A nanobody against a Lentibacillus DUF5082 domain-containing protein

Target sequence: MEMLYVIDDQISTLQSSIYSTNQQLIQKRDDLERLKTLFGQLEDYQEEFKVNQKYCCDPELSVHTWNGQLATQFHLFRIEEIQTSYQSISEYQLDGMIMQIADKIAEIKATIGDLQSDYAAKNANLSDLKAQRREEMAK

Starting nanobody sequence: QVQLVESGGGLVQAGGSLRLSCAASGITDDILFLAWYRQDPGKQRALVARILSRGRTNYDDSVKGRFTISRDNAKNTVHLQMNSLKPEDTAVYYCNAGYRNTEPVYWGQGTQVTVSS

Predicted starting complex, target first:
Amino acid sequence: MEMLYVIDDQISTLQSSIYSTNQQLIQKRDDLERLKTLFGQLEDYQEEFKVNQKYCCDPELSVHTWNGQLATQFHLFRIEEIQTSYQSISEYQLDGMIMQIADKIAEIKATIGDLQSDYAAKNANLSDLKAQRREEMAK
Amino acid sequence: QVQLVESGGGLVQAGGSLRLSCAASGITDDILFLAWYRQDPGKQRALVARILSRGRTNYDDSVKGRFTISRDNAKNTVHLQMNSLKPEDTAVYYCNAGYRNTEPVYWGQGTQVTVSS
Repeated sequence: MEMLYVIDDQISTLQSSIYSTNQQLIQKRDDLERLKTLFGQLEDYQEEFKVNQKYCCDPELSVHTWNGQLATQFHLFRIEEIQTSYQSISEYQLDGMIMQIADKIAEIKATIGDLQSDYAAKNANLSDLKAQRREEMAK
Repeated sequence: QVQLVESGGGLVQAGGSLRLSCAASGITDDILFLAWYRQDPGKQRALVARILSRGRTNYDDSVKGRFTISRDNAKNTVHLQMNSLKPEDTAVYYCNAGYRNTEPVYWGQGTQVTVSS
């Protein structure tokens, strides 16, 4: 009677802990999906930015648009300023954001792994407690 | 089942070079990142170098200019070229990977690098 009450209390406490661990897993998996989506979007944007850098400042387009030496020198000067600014934005802002998100994804994946191991261990302990309860009932 | 296997560690004199390799198997998924970490006795693993799916790299300040991370997509292999090695580079080096459609971060078993003075 007294031992069975103790076992039932341990089972109840462990079931609550399993529920809490599962709720944390659900939240972290949602966070992971959101971060993976953002990561892919920023990678796609970075690739578009690199490809468009060539076309944004194409010297051949500038040379052929105006058939004068003065216009050509003026356009080439402006293209160099635009290309420098464009490259600086791509190299500085996007790299930093993408690396920070990669770090966070790695952290969340590790947390999910820890929670899964904890969940599995708690379920094994619950199975053991239920077996102990069955033995106690047979007394 | 994803497995990461490191190789290329060993004993080398200061100023020497080593090339670490990490082969991934059991993968049908897109890479998010590949990385090398190091672990000193009694400390947590620390990032040494990371390479992203599109080839962008990041390095710890202490190894910039000396170490180079690269990947071979055809063989699912990541490498760490370690030049101008110093005794303080002595550690266990671990391969690390994350993939787009699987949840775990994956670790290799580690490879010892020892740099003698």

The site on this Lentibacillus DUF5082 domain-containing protein is a helical surface where nonpolar residues, including Phe39, Met99 and Ala106, lie among charged ones such as Arg29, Glu43, Asp103 and Lys109. The nanobody, or binder, meets it with all three CDR loops. Numbering is sequential along each chain, without an antibody scheme. All structures and outcomes here are computed, and none has been measured. Each trial is compared with the baseline, the best design up to that point.

With Arg50Gln/Asn101Arg, the binder is predicted to bind far more weakly. In the starting design, Arg50 of CDR2 forms a salt bridge with target Asp103, while Asn101 of CDR3 has no steady partner. The variant cannot be placed reliably. Neutral glutamine gives up the charge pair, a plausible cause, although the added arginine may also matter.

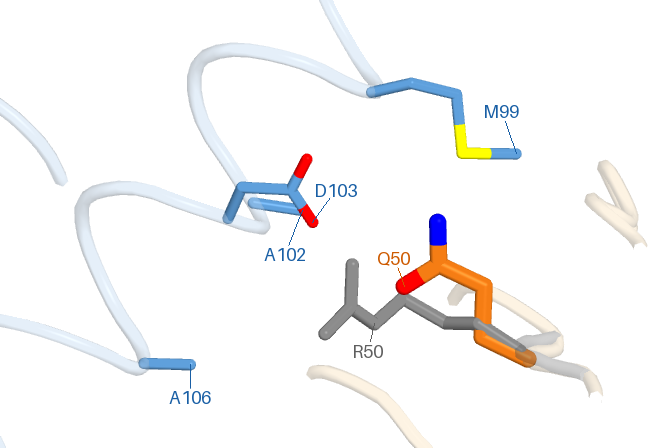
Arg50Gln on the baseline pose near target Met99, Ala102, Asp103 and Ala106, with the old side chain gray, the new one orange and target residues blue. Here and below, any dashes link polar atoms that lie close in one sampled model; the text goes by what most predictions agree on, which may be fewer bonds.

After Arg54Ser/Pro104Ile, the complex is expected to form less readily. Arg54 in CDR2 hydrogen-bonds to the backbone of target Glu43 and pairs with target Asp44; the short serine holds neither. Position 104 in CDR3 contributes little before or after. The binder shifts, and its Leu32, Leu52 and Ser53 lose contacts, suggesting that Arg54 helps fix its orientation.

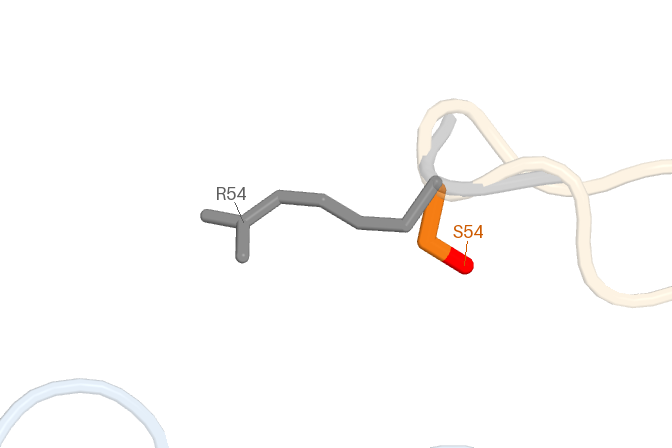
Arg54Ser, with the old binder laid onto the new pose and no target residue close enough to draw.

Thr102Asp/Val105Ala appears to hurt predicted binding severely. In CDR3, the backbone of Thr102 hydrogen-bonds to target Lys109, and Val105 rests against target Lys109 and Ala110. No dependable arrangement emerges for the variant. Alanine offers less nonpolar surface and aspartate may disturb the loop, but their effects cannot be separated.

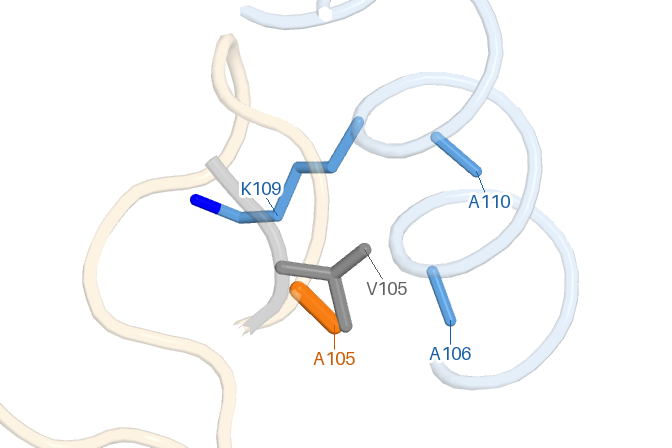
Val105Ala on the baseline pose beside target Ala106, Lys109 and Ala110.

For Phe33Leu/Arg54Tyr/Thr57Ser/Pro104Leu, modelled binding gets much worse, and the binder's position becomes uncertain. Thr57 and Pro104 only graze the target. The likelier causes are the loss of the Phe33 ring in CDR1, which lies on target Ala106, and of the Arg54 charge beside target Asp44.

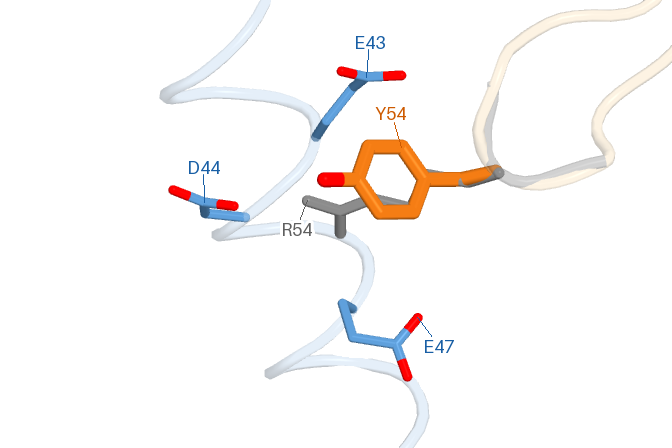
Arg54Tyr on the baseline pose near target Glu43, Asp44 and Glu47.

Arg50Tyr/Asn101Lys gives a far weaker predicted binder, with no convincing fit. Tyrosine, like glutamine, cannot replace the Arg50 salt bridge to target Asp103. Both trials also put a positive charge at binder position 101, so the case for Arg50 remains an inference.

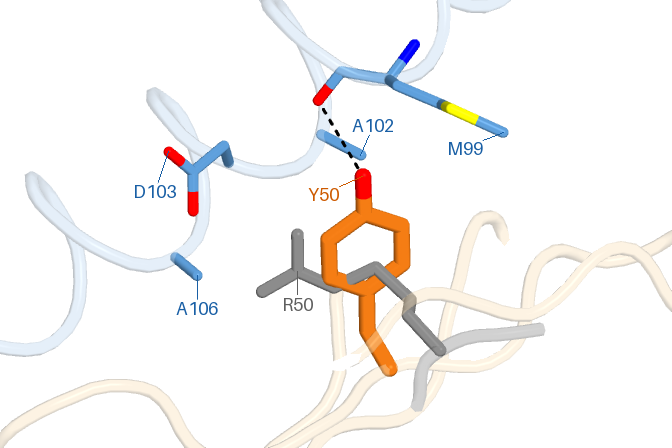
Arg50Tyr with target Met99, Ala102, Asp103 and Ala106.

If the binder takes Glu103Arg/Pro104Phe, the complex is predicted to form much less readily. Glu103 in CDR3 pairs with target Arg29, hydrogen-bonds to target Gln116 and lies against target Ile112. The variant's placement is unresolved. Reversing the charge probably sets one arginine against another, though the bulky phenylalanine could contribute.

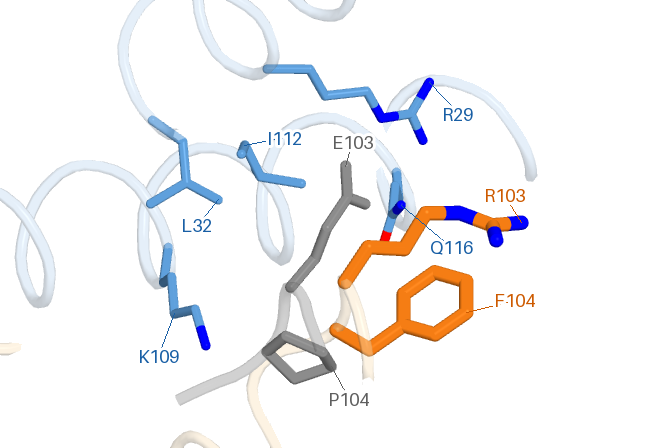
Glu103Arg/Pro104Phe with target Arg29, Leu32, Lys109, Ile112 and Gln116.

Thr102Asn/Glu103Asn seems to weaken computed binding. Asn102 now touches target Leu32 and hydrogen-bonds to target Lys36, while the backbones of Asn101 and Asn103 bond to target Lys109. Binder Leu32 and Pro104 also gain packing. The salt bridge to target Arg29 is gone, however, and the new contacts apparently do not compensate.

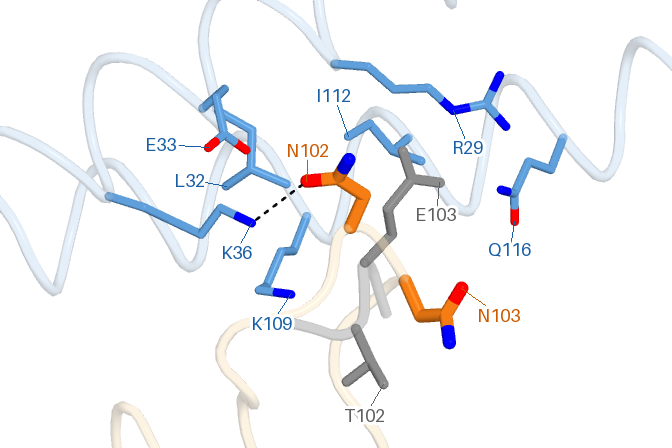
Thr102Asn/Glu103Asn with target Arg29, Leu32, Lys36, Lys109, Ile112 and Gln116.

Under Leu32Lys/Phe33Tyr, predicted binding falls sharply and no clear binding mode remains. Leu32 of CDR1 sits against target Lys36 and Phe39, where a lysine would bring like charges together. Tyrosine adds a hydroxyl to the ring covering target Ala106. Either change may be too polar for this patch.

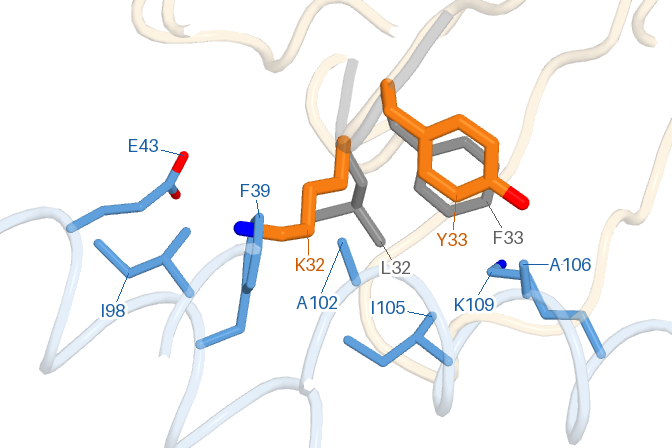
Leu32Lys/Phe33Tyr on the baseline pose near target Phe39, Ile105, Ala106 and Lys109.

With Arg56Thr/Glu103Asp, the binder ends up stronger in the model, and this variant becomes the baseline. In CDR2, Thr56 gives up the salt bridge to target Asp95 but still touches it and adds a hydrogen bond to target Gln46. Binder Asp103 loses the bond to target Gln116 while keeping target Arg29 and Ile112. The shorter side chains may cost less to immobilize, but neither change is tested alone.

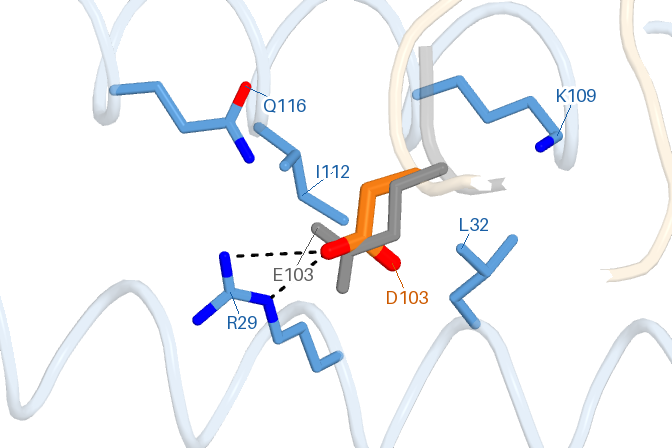
Glu103Asp with target Arg29, Leu32, Lys109, Ile112 and Gln116.

Leu52Ile/Thr56Pro is expected to make the complex form far less readily. In CDR2, Ile52 keeps target Phe39, Met99 and Ala102 but loses Ile98. Pro56 trades target Gln46 and Asp95 for Met99, and some neighboring contacts rearrange. Proline lacks the threonine hydroxyl and restricts the backbone, which may matter more than the modest packing difference at position 52.

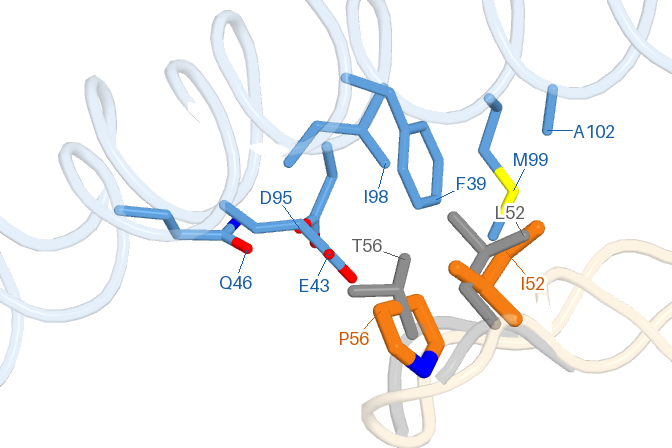
Leu52Ile/Thr56Pro with target Phe39, Gln46, Asp95, Ile98, Met99 and Ala102.

Phe33Met/Gly98Ser/Arg100Asn/Asp103Asn looks very damaging to predicted binding, and the model settles on no trustworthy complex. In this baseline, Arg100 of CDR3 pairs with target Glu43 and binder Asp103 with target Arg29. The changes remove both charges and the ring over target Ala106, leaving several possible causes. Gly98, also in CDR3, only brushes target Lys109.

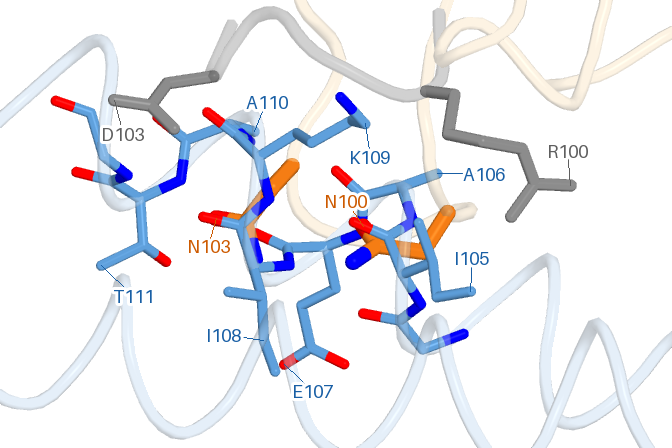
Arg100Asn/Asp103Asn on the baseline pose, with target residues Lys104 through Ile112.

For Leu32Ile/Val105Leu, computed binding improves, and both changes are carried forward. Ile32 keeps target Lys36 and Phe39 and also reaches target Ile105. Leu105 adds target Ala106 to the existing contacts with Lys109 and Ala110. Each appears to extend nonpolar packing without sacrificing a partner, so the credit belongs to the pair.

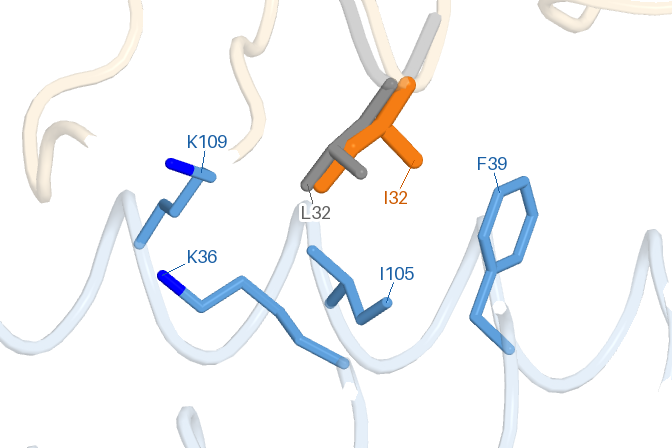
Leu32Ile with target Lys36, Phe39, Ile105 and Lys109.

Leu52Tyr/Arg54His/Pro104Glu/Leu105Asn yields a much weaker predicted binder whose orientation is undetermined. Tyrosine may crowd the space Leu52 fills among target Phe39, Ile98, Met99 and Ala102. Histidine is a poor substitute for Arg54, here paired with target Glu43 and Glu47. Asparagine makes the Leu105 contact polar, and the role of the new glutamate is unclear.

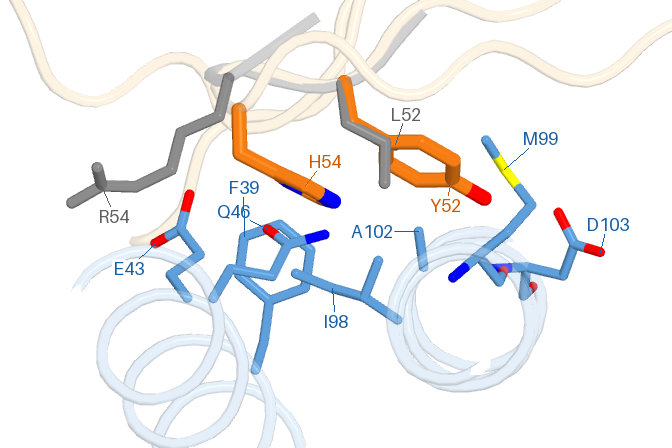
Leu52Tyr/Arg54His on the baseline pose near target Phe39, Glu43, Ile98, Met99 and Ala102.

After Phe33Leu/Arg100Asn, the modelled complex forms far less readily and has no well-defined geometry. Arg100 lies against target Phe39, pairs with target Glu43 and bonds through its backbone to target Lys36. Asparagine probably lacks the reach for those side-chain contacts, while leucine offers target Ala106 less surface than Phe33 does.

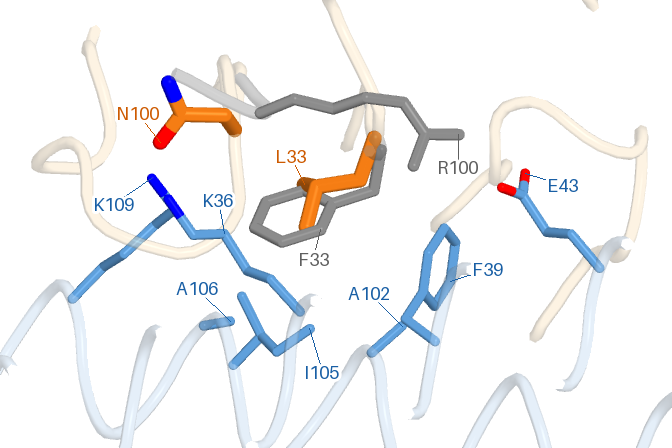
Phe33Leu/Arg100Asn on the baseline pose near target Lys36, Phe39, Glu43 and Ala106.

Tyr99Asp/Asp103Gly seems to reduce predicted binding greatly, leaving the docking in doubt. Both original CDR3 residues hydrogen-bond to target Lys109 through their backbones, which these changes could in principle preserve. Glycine, however, removes the partner of target Arg29 and may loosen the loop.

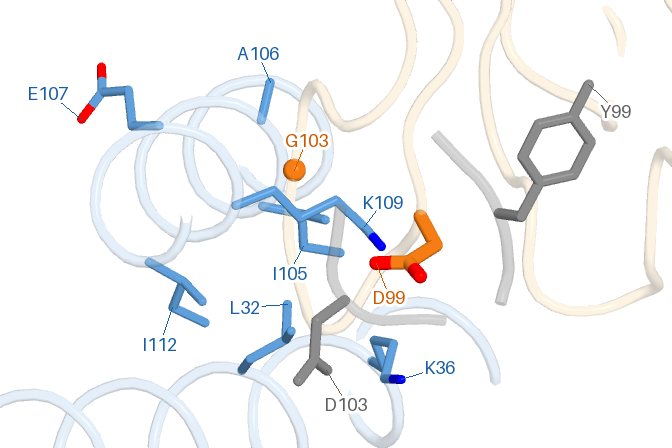
Tyr99Asp/Asp103Gly on the baseline pose near target Leu32, Lys36, Lys109 and Ile112.

With Leu52Thr/Gly98Ala/Arg100Trp/Pro104Leu, predicted binding gets better, and the variant becomes the baseline. Thr52 gives up target Ile98 and Ala102 but keeps Phe39 and Met99 and hydrogen-bonds to Glu43. Binder Phe33 and Arg50 now touch target Ala102. Trp100 loses the salt bridge to target Glu43, retains the backbone bond to Lys36, and lies against both Lys36 and Phe39, suggesting that bulk can stand in for charge here. Ala98 settles against target Lys109, while Leu104 stays peripheral. Binder Asp103 loses its bond to target Lys109, and Leu105 leaves target Ala110. No single change can be credited.

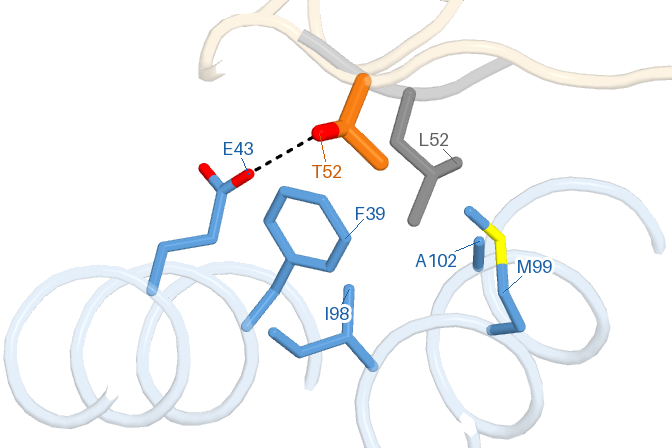
Leu52Thr with target Phe39, Glu43, Ile98, Met99 and Ala102.

Arg54Thr/Asp103Trp is predicted to leave a far weaker binder, with no credible placement. Arg54 pairs with target Asp44 and binder Asp103 with target Arg29, and neither replacement is charged. Losing a salt bridge in both CDR2 and CDR3 is the simplest reading, although tryptophan may also crowd the loop.

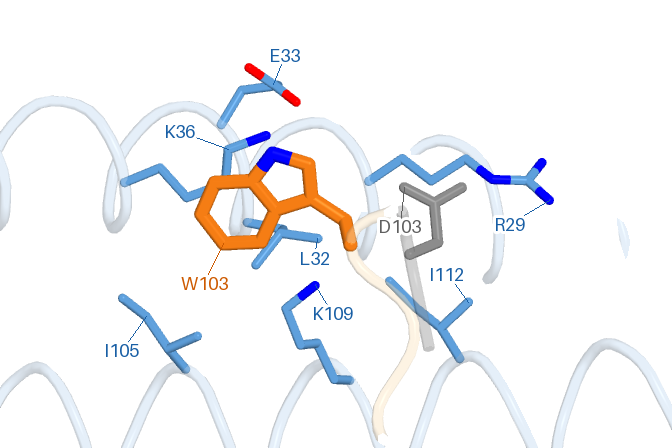
Asp103Trp on the baseline pose near target Arg29, Lys36, Lys109 and Ile112.

Given Phe33Ala/Arg54Tyr, the complex is expected to form much less readily. Phe33 covers target Ala102 and Ala106, whereas alanine scarcely reaches Ala106. Tyr54 leaves target Glu43 and Asp44 for Phe39, Ile98, Met99 and Ala102. The binder moves, pulling Ile32 off target Lys36 and Phe39. The tyrosine's new packing apparently cannot offset these losses.

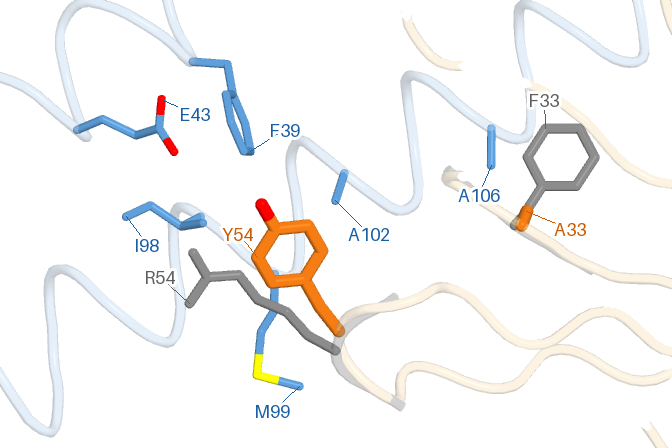
Phe33Ala/Arg54Tyr, with the old binder laid onto the new pose, near target Phe39, Ile98, Met99, Ala102 and Ala106.

The best design overall carries Leu32Ile/Leu52Thr/Arg56Thr/Gly98Ala/Arg100Trp/Glu103Asp/Pro104Leu/Val105Leu. Its interface is modelled with confidence, and it is predicted to bind far better than the starting nanobody.

Final sequence: QVQLVESGGGLVQAGGSLRLSCAASGITDDIIFLAWYRQDPGKQRALVARITSRGTTNYDDSVKGRFTISRDNAKNTVHLQMNSLKPEDTAVYYCNAAYWNTDLLYWGQGTQVTVSS

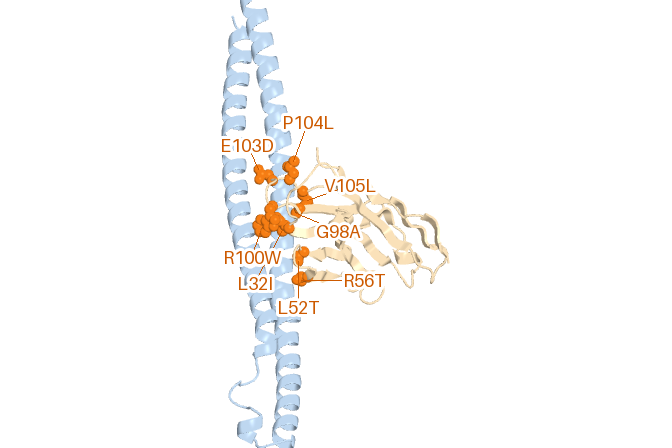
The final complex, with the target pale blue, the binder pale orange and the side chains that differ from the start as orange spheres.

The predictions favor a binder that covers the target's nonpolar surface and pairs with the charges around it, although every change was tried in combination. Binder Ile32 and Trp100 supply nonpolar bulk against target Lys36 and Phe39, Phe33 lays a ring over target Ala102 and Ala106, and Leu105 covers target Ala106 and Lys109. The favored charges are Arg50 for target Asp103, Arg54 for the acidic patch around target Glu43 and Asp44, and an acid at binder position 103 for target Arg29. Threonines at binder positions 52 and 56 combine packing with hydrogen bonds to target Glu43 and Gln46, while the CDR3 backbone holds target Lys36 and Lys109.

The predictions disfavor replacing Phe33, Arg50 or Arg54, or removing the acid at binder position 103. They also argue against lysine at 32, proline at 56, asparagine at 100, and a small or polar side chain at 105.